# Side-chain swaps in a minibinder against a bacterial ABM domain protein

The binder covers a mostly helical surface of its target, a bacterial ABM domain-containing protein. Alanines, prolines and leucines form a nonpolar patch there, with glutamates, a histidine and a lysine alongside. The binder is an 87-residue chain with three helices.

Target sequence: MVVLVAHAHIKPESLPAYLELATAMLAPSQAEEPCITYEFFQHPTDPNHIVFVEEWTTRAGLQDHFEMPHFKEFVKATAALVESSNIRIYEVAGHEDL

Starting binder: MSEGEERKIEEATERIVDNYVEIISKVLRKGGYSEEEIEKDKEALREVYKRGYRLYLRGQYKKNPEGFEKMLKDQYSYQEALKKKLQ

Predicted complex (target, then binder):
């Protein structure tokens, strides 16, 4: 299983377009077979700070997501909307729900 | 679900997806992509959006059938407003 955490800092004037395009990613990504979780959140005191939290069954499944039309078009469209971003991928041995 | 309910979900899927495709096309155009570049992958994008949103909307209808029409109306209104701002 892999966990992806992506931080994005959005240009203020671009926030409405970014949020709509990020929302458009939800249903197609959640419909991918290797997708366990696909969500994003807005920071409570910095509305231009967006965080994606994703869970995928395998690293190969995450790579397949990167090749999907919705991912490719999202990256292309949002490149000019983002001031900065970073992505971290964790390869995890397991998890426990409390 | 009845055939009438499935038809409503399919119609809503088509409308939401068409709006998303139009919005992303407007954003790409403002970002300097040519009409040829925007058109190249548009149909593939539409198909993955439709697959995902059909499943999503079925789930939303089952979860809250009484709120479903309001949810759609709010979504359409937001998309229309954004399309106008992106012109």
């Amino acid at each position: 299983m892999v966990v992806l955490v992506a931080h994005a800092h959005i240009k203020p004037e671009s926030l409405p377009a970014y949020l709509e395009l990020a929302t458009a990613m939800l249903a197609p990504s959640q419909a991918e077979e290797p997708c366990i979780t696909y969500e994003f959140f807005q920071h409570p005191t910095d509305p231009n700070h967006i965080v994606f939290v994703e869970e995928w069954t395998t690293r190969a499944g995450l790579q397949d997501h990167f090749e999907m039309p919705h991912f490719k078009e999202f990256v292309k469209a949002t490149a000019a909307l983002v001031e900065s971003s970073n992505i971290r991928i964790y390869e995890v041995a397991g998890h426990e729900d409390l | 679900m009845s055939e009438g309910e499935e038809r409503k979900i399919e119609e809503a899927t088509e409308r939401i997806v068409d709006n998303y495709v139009e919005i992303i096309s407007k954003v790409l155009r403002k970002g300097g992509y040519s009409e040829e570049e925007i058109e190249k992958d548009k149909e593939a994008l539409r198909e993955v959006y439709k697959r995902g949103y059909r499943l999503y909307l079925r789930g939303q209808y089952k979860k809250n059938p009484e709120g479903f029409e309001k949810m759609l109306k709010d979504q359409y209104s937001y998309q229309e407003a954004l399309k106008k701002k992106l012109q």

All structures and binding effects here are computed estimates that await confirmation by experiment. Each round applies swaps to the parent sequence, the best design up to that point, and compares the variant with it. Swaps always refer to the binder, and target residues are identified as such.

## Round 1: E69K

E69K reverses a charge in helix 3, at a position with no lasting contact with the target. Of the two, parent and variant, neither is predicted to be the better binder. K69 also stays off the interface, which probably explains the tie, although binder D41 gains a salt bridge to target K76. The parent sequence is kept.

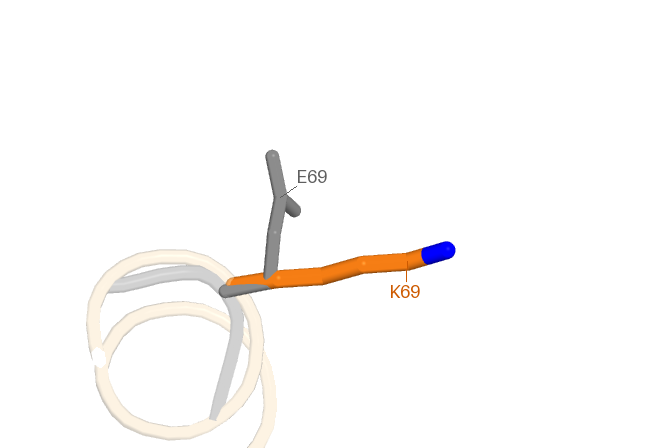
The E69K swap, with no target residue near enough to draw; close-ups show old side chains in gray, new ones in orange and target residues in blue. Each close-up shows one of several predicted models, with close polar atoms joined by dashes; only those that persist from model to model count as bonds in the text.

## Round 2: Y78R

Y78, in helix 3, rests against target E20 and hydrogen-bonds to the backbone of target P16. With Y78R, the modelled binder holds the target about as firmly. Arginine forms a salt bridge with E20, but binder Y20, I23 and Q79 lose their contacts with that glutamate, so gains and losses may cancel. The swap is not kept.

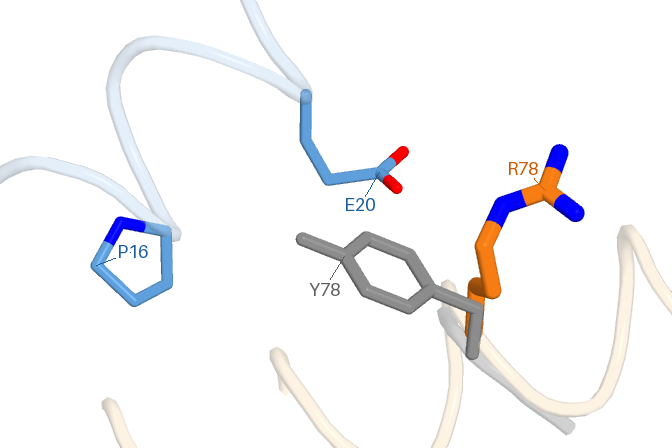
Y78R beside target P16 and E20.

## Round 3: Y53W and K83I

Y53, in helix 2, covers target A24, A27 and P28 and hydrogen-bonds to the backbone of target T23. K83, in helix 3, has no regular partner on the target. Incorporating Y53W and K83I is predicted to boost affinity, and the variant becomes the parent sequence.

W53 lies across all four target residues and hydrogen-bonds to the A24 backbone, while I83 remains unengaged. Binder I23 also reaches target L21, and D41 pairs with target K76. A broad indole plausibly suits these small side chains, though neither swap is tested alone.

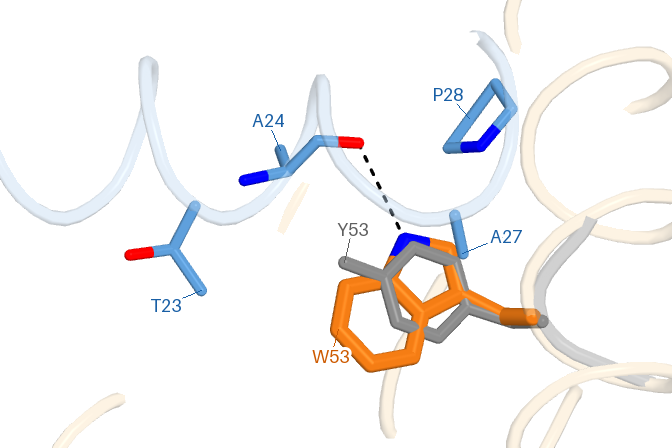
Y53W against target T23, A24, A27 and P28.

## Round 4: Y20H and Y49H

Y20, in helix 1, contacts target E20 and A24, and Y49, in helix 2, spans target A24, P28 and H70. The Y20H/Y49H variant is predicted to bind more weakly than the parent, and is dropped.

H20 hydrogen-bonds to target E20 and H49 to the target A24 backbone, but position 49 no longer reaches H70 and W53 loses its hold on A24. The new polar bonds seem not to repay the lost packing.

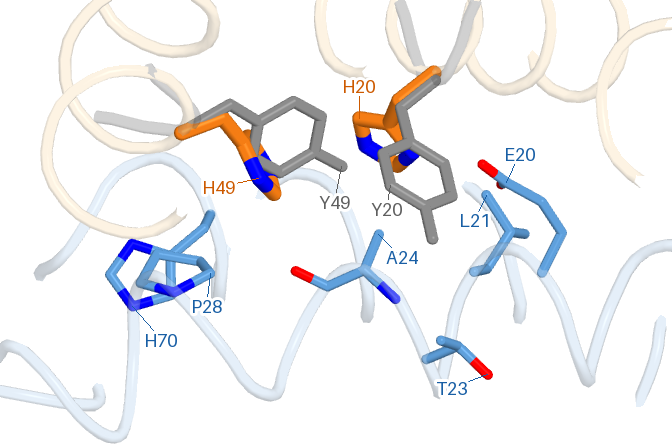
Y20H and Y49H near target E20, A24, P28 and H70.

## Round 5: V48H and G52W

In helix 2, V48 rests on target H70, and G52 just grazes target A27, P28 and A31. The binder with V48H and G52W is expected to bind far less avidly, so the parent stands. No reliable bound arrangement emerges. Tryptophan may simply not fit where glycine lets the helix approach closely, but H48 could also contribute.

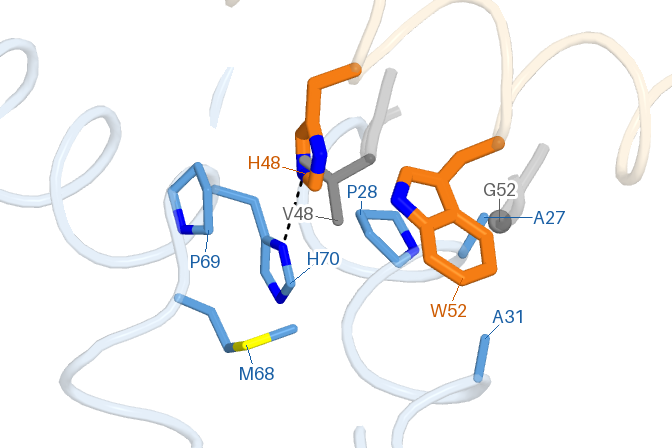
V48H and G52W with target A27, P28, A31, M68, P69 and H70.

## Round 6: I24L, L45K and L82R

These swaps span all three helices. I24 contacts target L21, E73 and A77; L45 meets target H70 and E73; and L82 covers target P16, A17 and E20. Of the two designs, the parent is by far the better predicted binder and is retained. The variant cannot be placed on the target with confidence. Replacing two interface leucines with charged residues is a plausible cause.

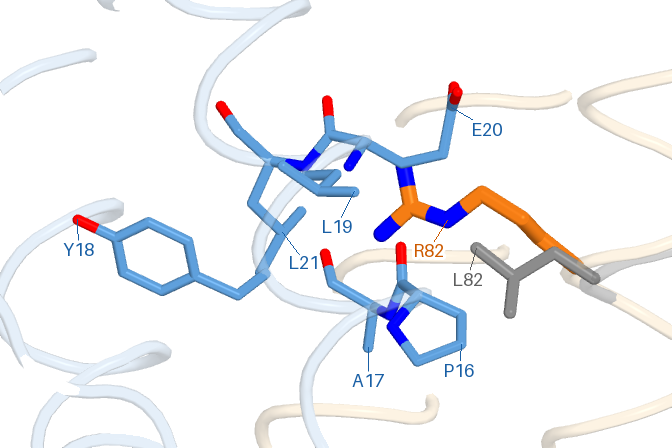
L82R near target P16, A17 and E20, with the variant overlaid on the earlier design's pose.

## Round 7: A44K and L55K

In helix 2, A44 sits against target P69 and L55 brushes target A31. With A44K and L55K, the binder is predicted to hold the target much less firmly, and both are discarded.

Each lysine only skims its neighbour on the target. The D41 salt bridge disappears, as do the W53 contacts with target A24. Long, charged side chains beside nonpolar target residues may disturb the seating of this helix.

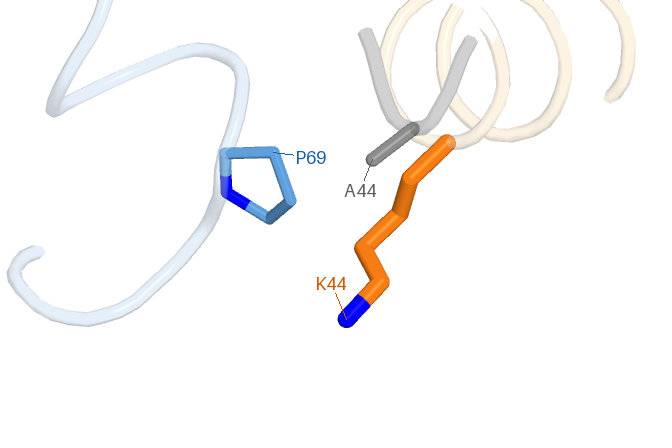
A44K beside target P69.

## Round 8: I23L, V27A and L55F

In helix 1, I23 touches target L21, and V27 contacts target L21, A77 and L81. L55 lies at the fringe, by target A31. Incorporating I23L, V27A and L55F is not expected to alter affinity appreciably, so the parent remains.

L23 contacts both E20 and L21 of the target, binder A27 makes only glancing contact, and F55 loses touch. Leucine's added contact and a new hydrogen bond from Q75 to target E20 may offset the smaller alanine.

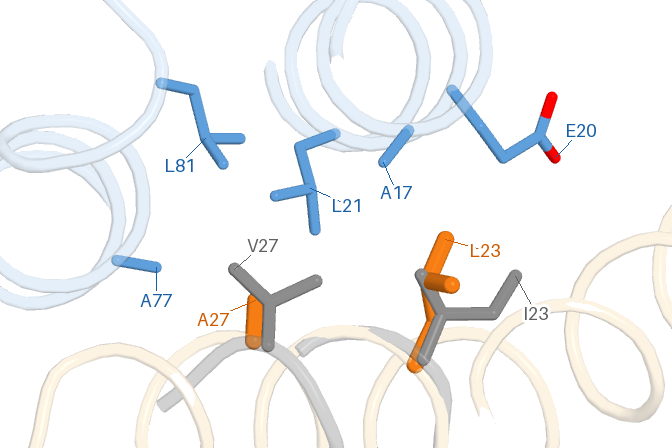
I23L and V27A near target E20, L21, A77 and L81.

## Round 9: L82V

L82, near the end of helix 3, covers target P16, A17 and E20. The L82V variant is predicted to show stronger binding, and it becomes the parent sequence. Valine touches the same three residues, so the contacts do not explain the gain. A shorter side chain may fit this spot more comfortably.

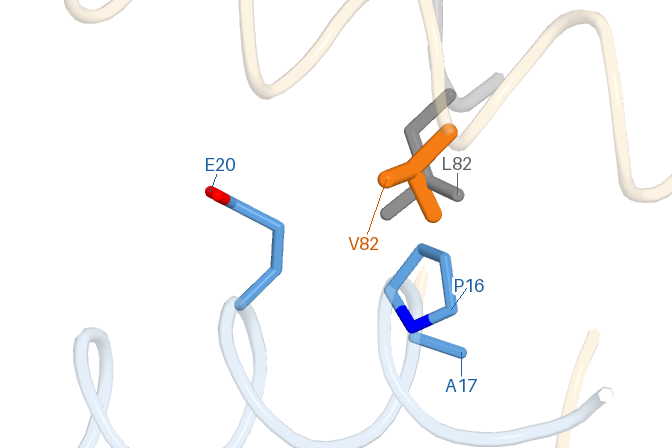
L82V against target P16, A17 and E20.

## Round 10: Y20L, R51S and Y56F

Y20 lies against target E20 and A24. In helix 2, Y56 contacts target A27, while R51 has no consistent contact. The binder with Y20L, R51S and Y56F is predicted to bind far less avidly and is set aside.

L20 keeps only target A24, and neither S51 nor F56 engages. Despite some new contacts elsewhere, binder I23 and V27 lose target L21, and I24 loses target A77. This suggests that helix 1 loosens, perhaps for lack of the tyrosine ring at position 20.

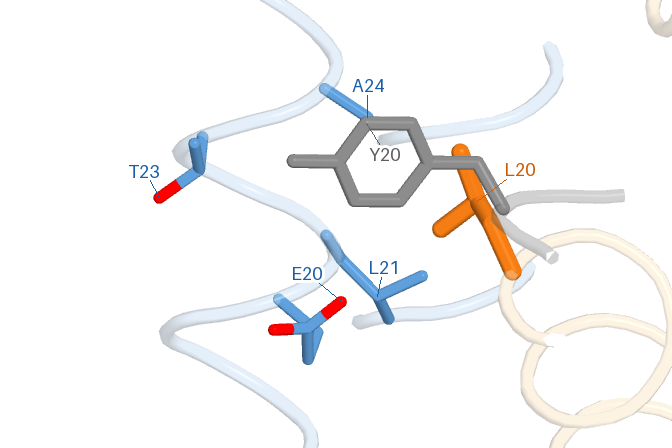
Y20L near target E20, L21, T23 and A24.

## Round 11: D18N, Q75M and Y78R

D18, in helix 1, and Q75, in helix 3, make no persistent target contact, and Y78 now only brushes target E20. Of the parent and the D18N/Q75M/Y78R variant, the better predicted binder is the variant, which becomes the parent sequence.

R78 forms a salt bridge with target E20, this time without the contact losses of round 2. N18 and M75 stay off the interface. Since Y78R alone was neutral earlier, the gain may depend on the altered background or the accompanying swaps.

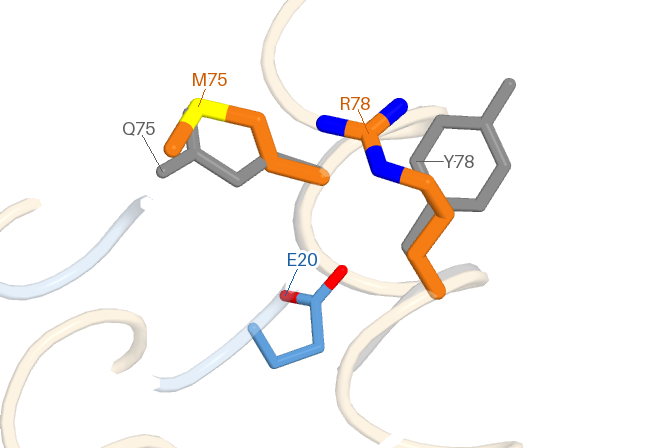
Y78R and Q75M with target E20.

## Round 12: Y33L

Y33, in the loop after helix 1, leans on target K76. With Y33L, the binder is computed to hold the target about as firmly, and the parent is kept. Leucine preserves the contact, so an aromatic ring appears unnecessary here.

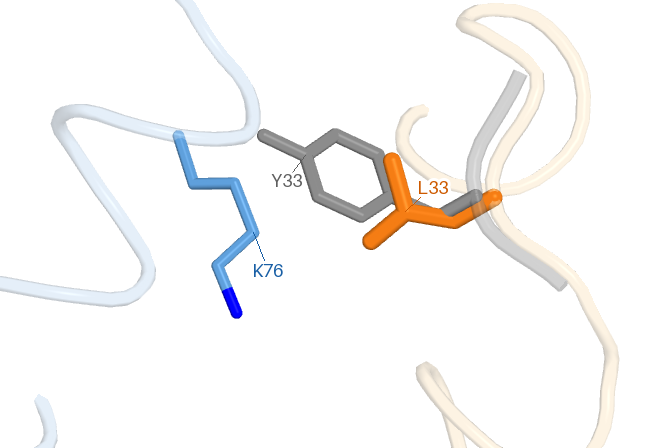
Y33L beside target K76.

## Round 13: I24V and Y49T

I24 contacts target L21, E73 and A77, and Y49 bridges target A24, P28 and H70. Incorporating I24V and Y49T is predicted to reduce affinity sharply, and neither is carried forward.

Both smaller residues barely reach the target. Binder V27 also loses target L21, and W53 loses target P28. Shrinking two central side chains probably leaves the interface underfilled.

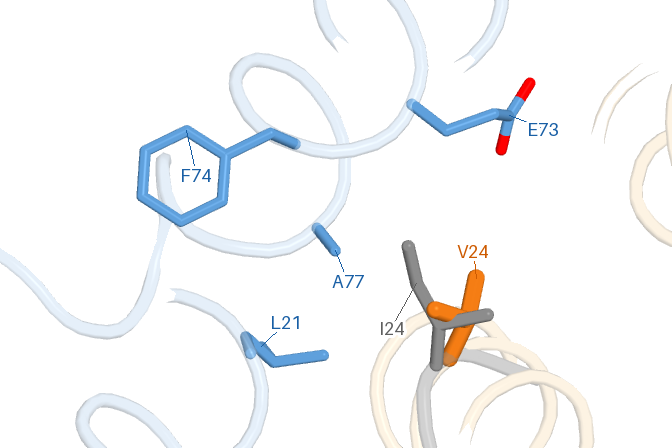
I24V near target L21, E73, F74 and A77.

## Round 14: Y33K and L55I

Y33 contacts target K76, and L55 grazes target A31. The Y33K/L55I variant is expected to bind on par with the parent, which stays in place. K33 gives up the K76 contact and I55 remains marginal, suggesting that the loop contact contributes little.

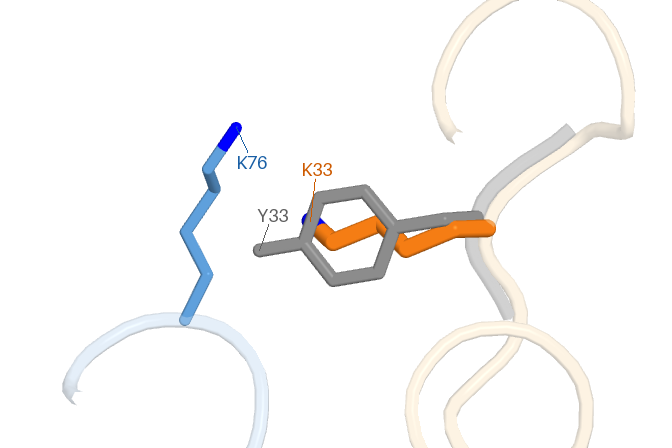
Y33K near target K76.

## Round 15: I24F and W53F

I24 meets target L21, E73 and A77, while W53 covers target T23, A24, A27 and P28. The binder with I24F and W53F is expected to bind less avidly and is not kept.

F24 retains the same partners. F53 loses target T23 and, lacking the indole NH, the hydrogen bond to the A24 backbone. Y49 also slips off target H70. These losses point toward position 53, although crowding by F24 remains possible.

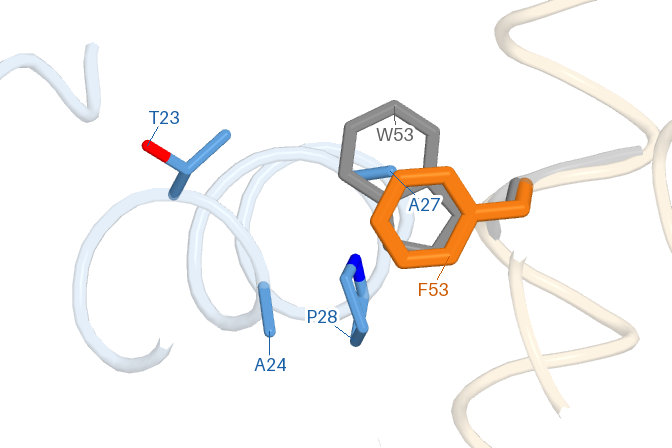
W53F against target T23, A24, A27 and P28.

## Round 16: I24L and Y56M

I24 again sits on target L21, E73 and A77, and Y56 on target A27. Neither the parent nor the I24L/Y56M variant is the clearly better predicted binder, so the parent continues. Both replacements preserve those contacts. Leucine's acceptance at position 24 suggests that the loss in round 6 owed more to L45K, L82R or both.

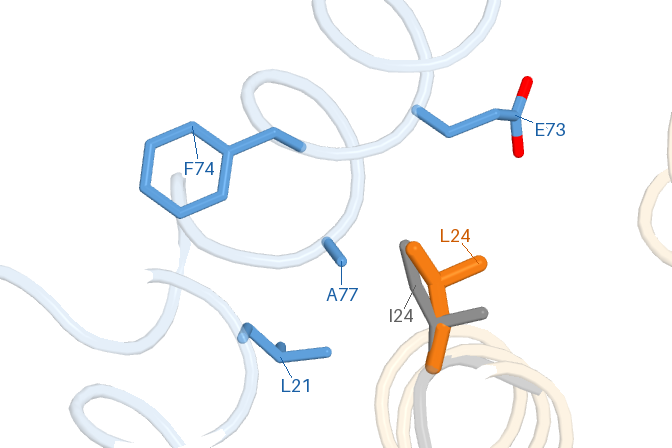
I24L among target L21, E73, F74 and A77.

## Round 17: L28P, Y49F and R78Y

L28, in helix 1, contacts target K76 and A77. Y49 covers target A24, P28 and H70, and R78 pairs with target E20. With L28P, Y49F and R78Y, the binder is predicted to hold the target far less firmly, and the variant is dropped.

Its placement on the target is too uncertain to read contacts from. Proline could distort helix 1, but the missing hydroxyl and salt bridge may also matter.

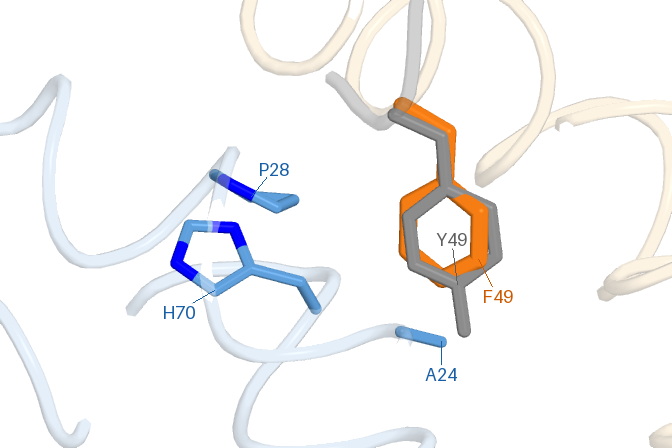
Y49F near target A24, P28 and H70.

## Round 18: R78K

R78 forms a salt bridge with target E20. Incorporating R78K is predicted to leave affinity about unchanged, and arginine is retained. Lysine keeps the charge but only just reaches the glutamate, so a close ion pair does not seem essential.

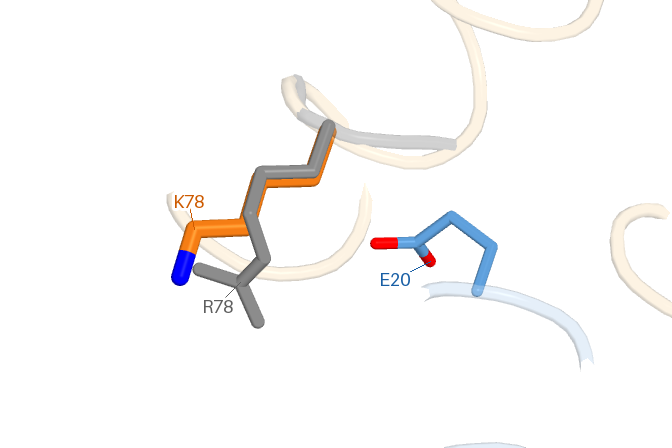
R78K beside target E20.

## Round 19: R78H and Q79L

R78 pairs with target E20, which the neighbouring Q79 touches lightly. The R78H/Q79L variant is predicted to show weaker binding, and the parent stands.

H78 lies against target E20 and hydrogen-bonds to it, while L79 remains marginal. Binder Y20, Y56 and V82 lose contact with target E20, A27 and P16, respectively. Reduced positive charge may contribute, but the two swaps are not separated.

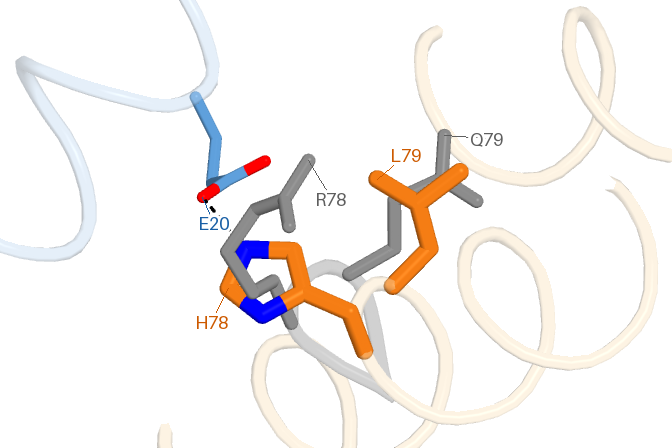
R78H and Q79L beside target E20.

## The final design

The best design is the round 11 variant, carrying D18N, Y53W, Q75M, Y78R, L82V and K83I. It is predicted to bind far better than the starting binder, and its interface is modelled with confidence.

Final binder: MSEGEERKIEEATERIVNNYVEIISKVLRKGGYSEEEIEKDKEALREVYKRGWRLYLRGQYKKNPEGFEKMLKDMYSRQEAVIKKLQ

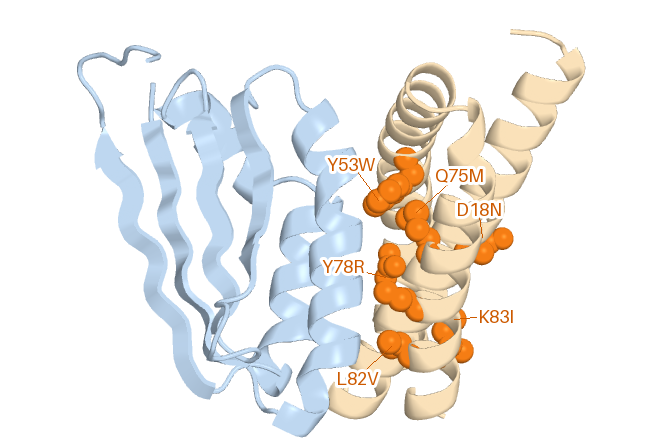
The final complex, with the target in pale blue, the binder in pale orange and side chains that differ from the start as orange spheres.

## What this target wants from a binder

The predictions favor large aromatics over target T23, A24, A27 and P28, supplied by binder Y20, Y49 and W53. They favor isoleucine or leucine at binder position 24, supported by I23, V27 and L28, against the patch around target L21 and A77. Near target P69 and H70, the retained residues are the nonpolar A44, L45 and V48, with glycine kept nearby at position 52.

At the edge, valine is preferred to leucine at binder position 82, and arginine or lysine at 78 suits target E20. Binder positions 33 and 69 tolerate change, and 55 accepts other nonpolar residues.

The predictions argue against shrinking the central side chains, putting charges at nonpolar contacts, adding bulk at position 52 or placing proline in helix 1. These cautions come from combined swaps, so the share of each is uncertain.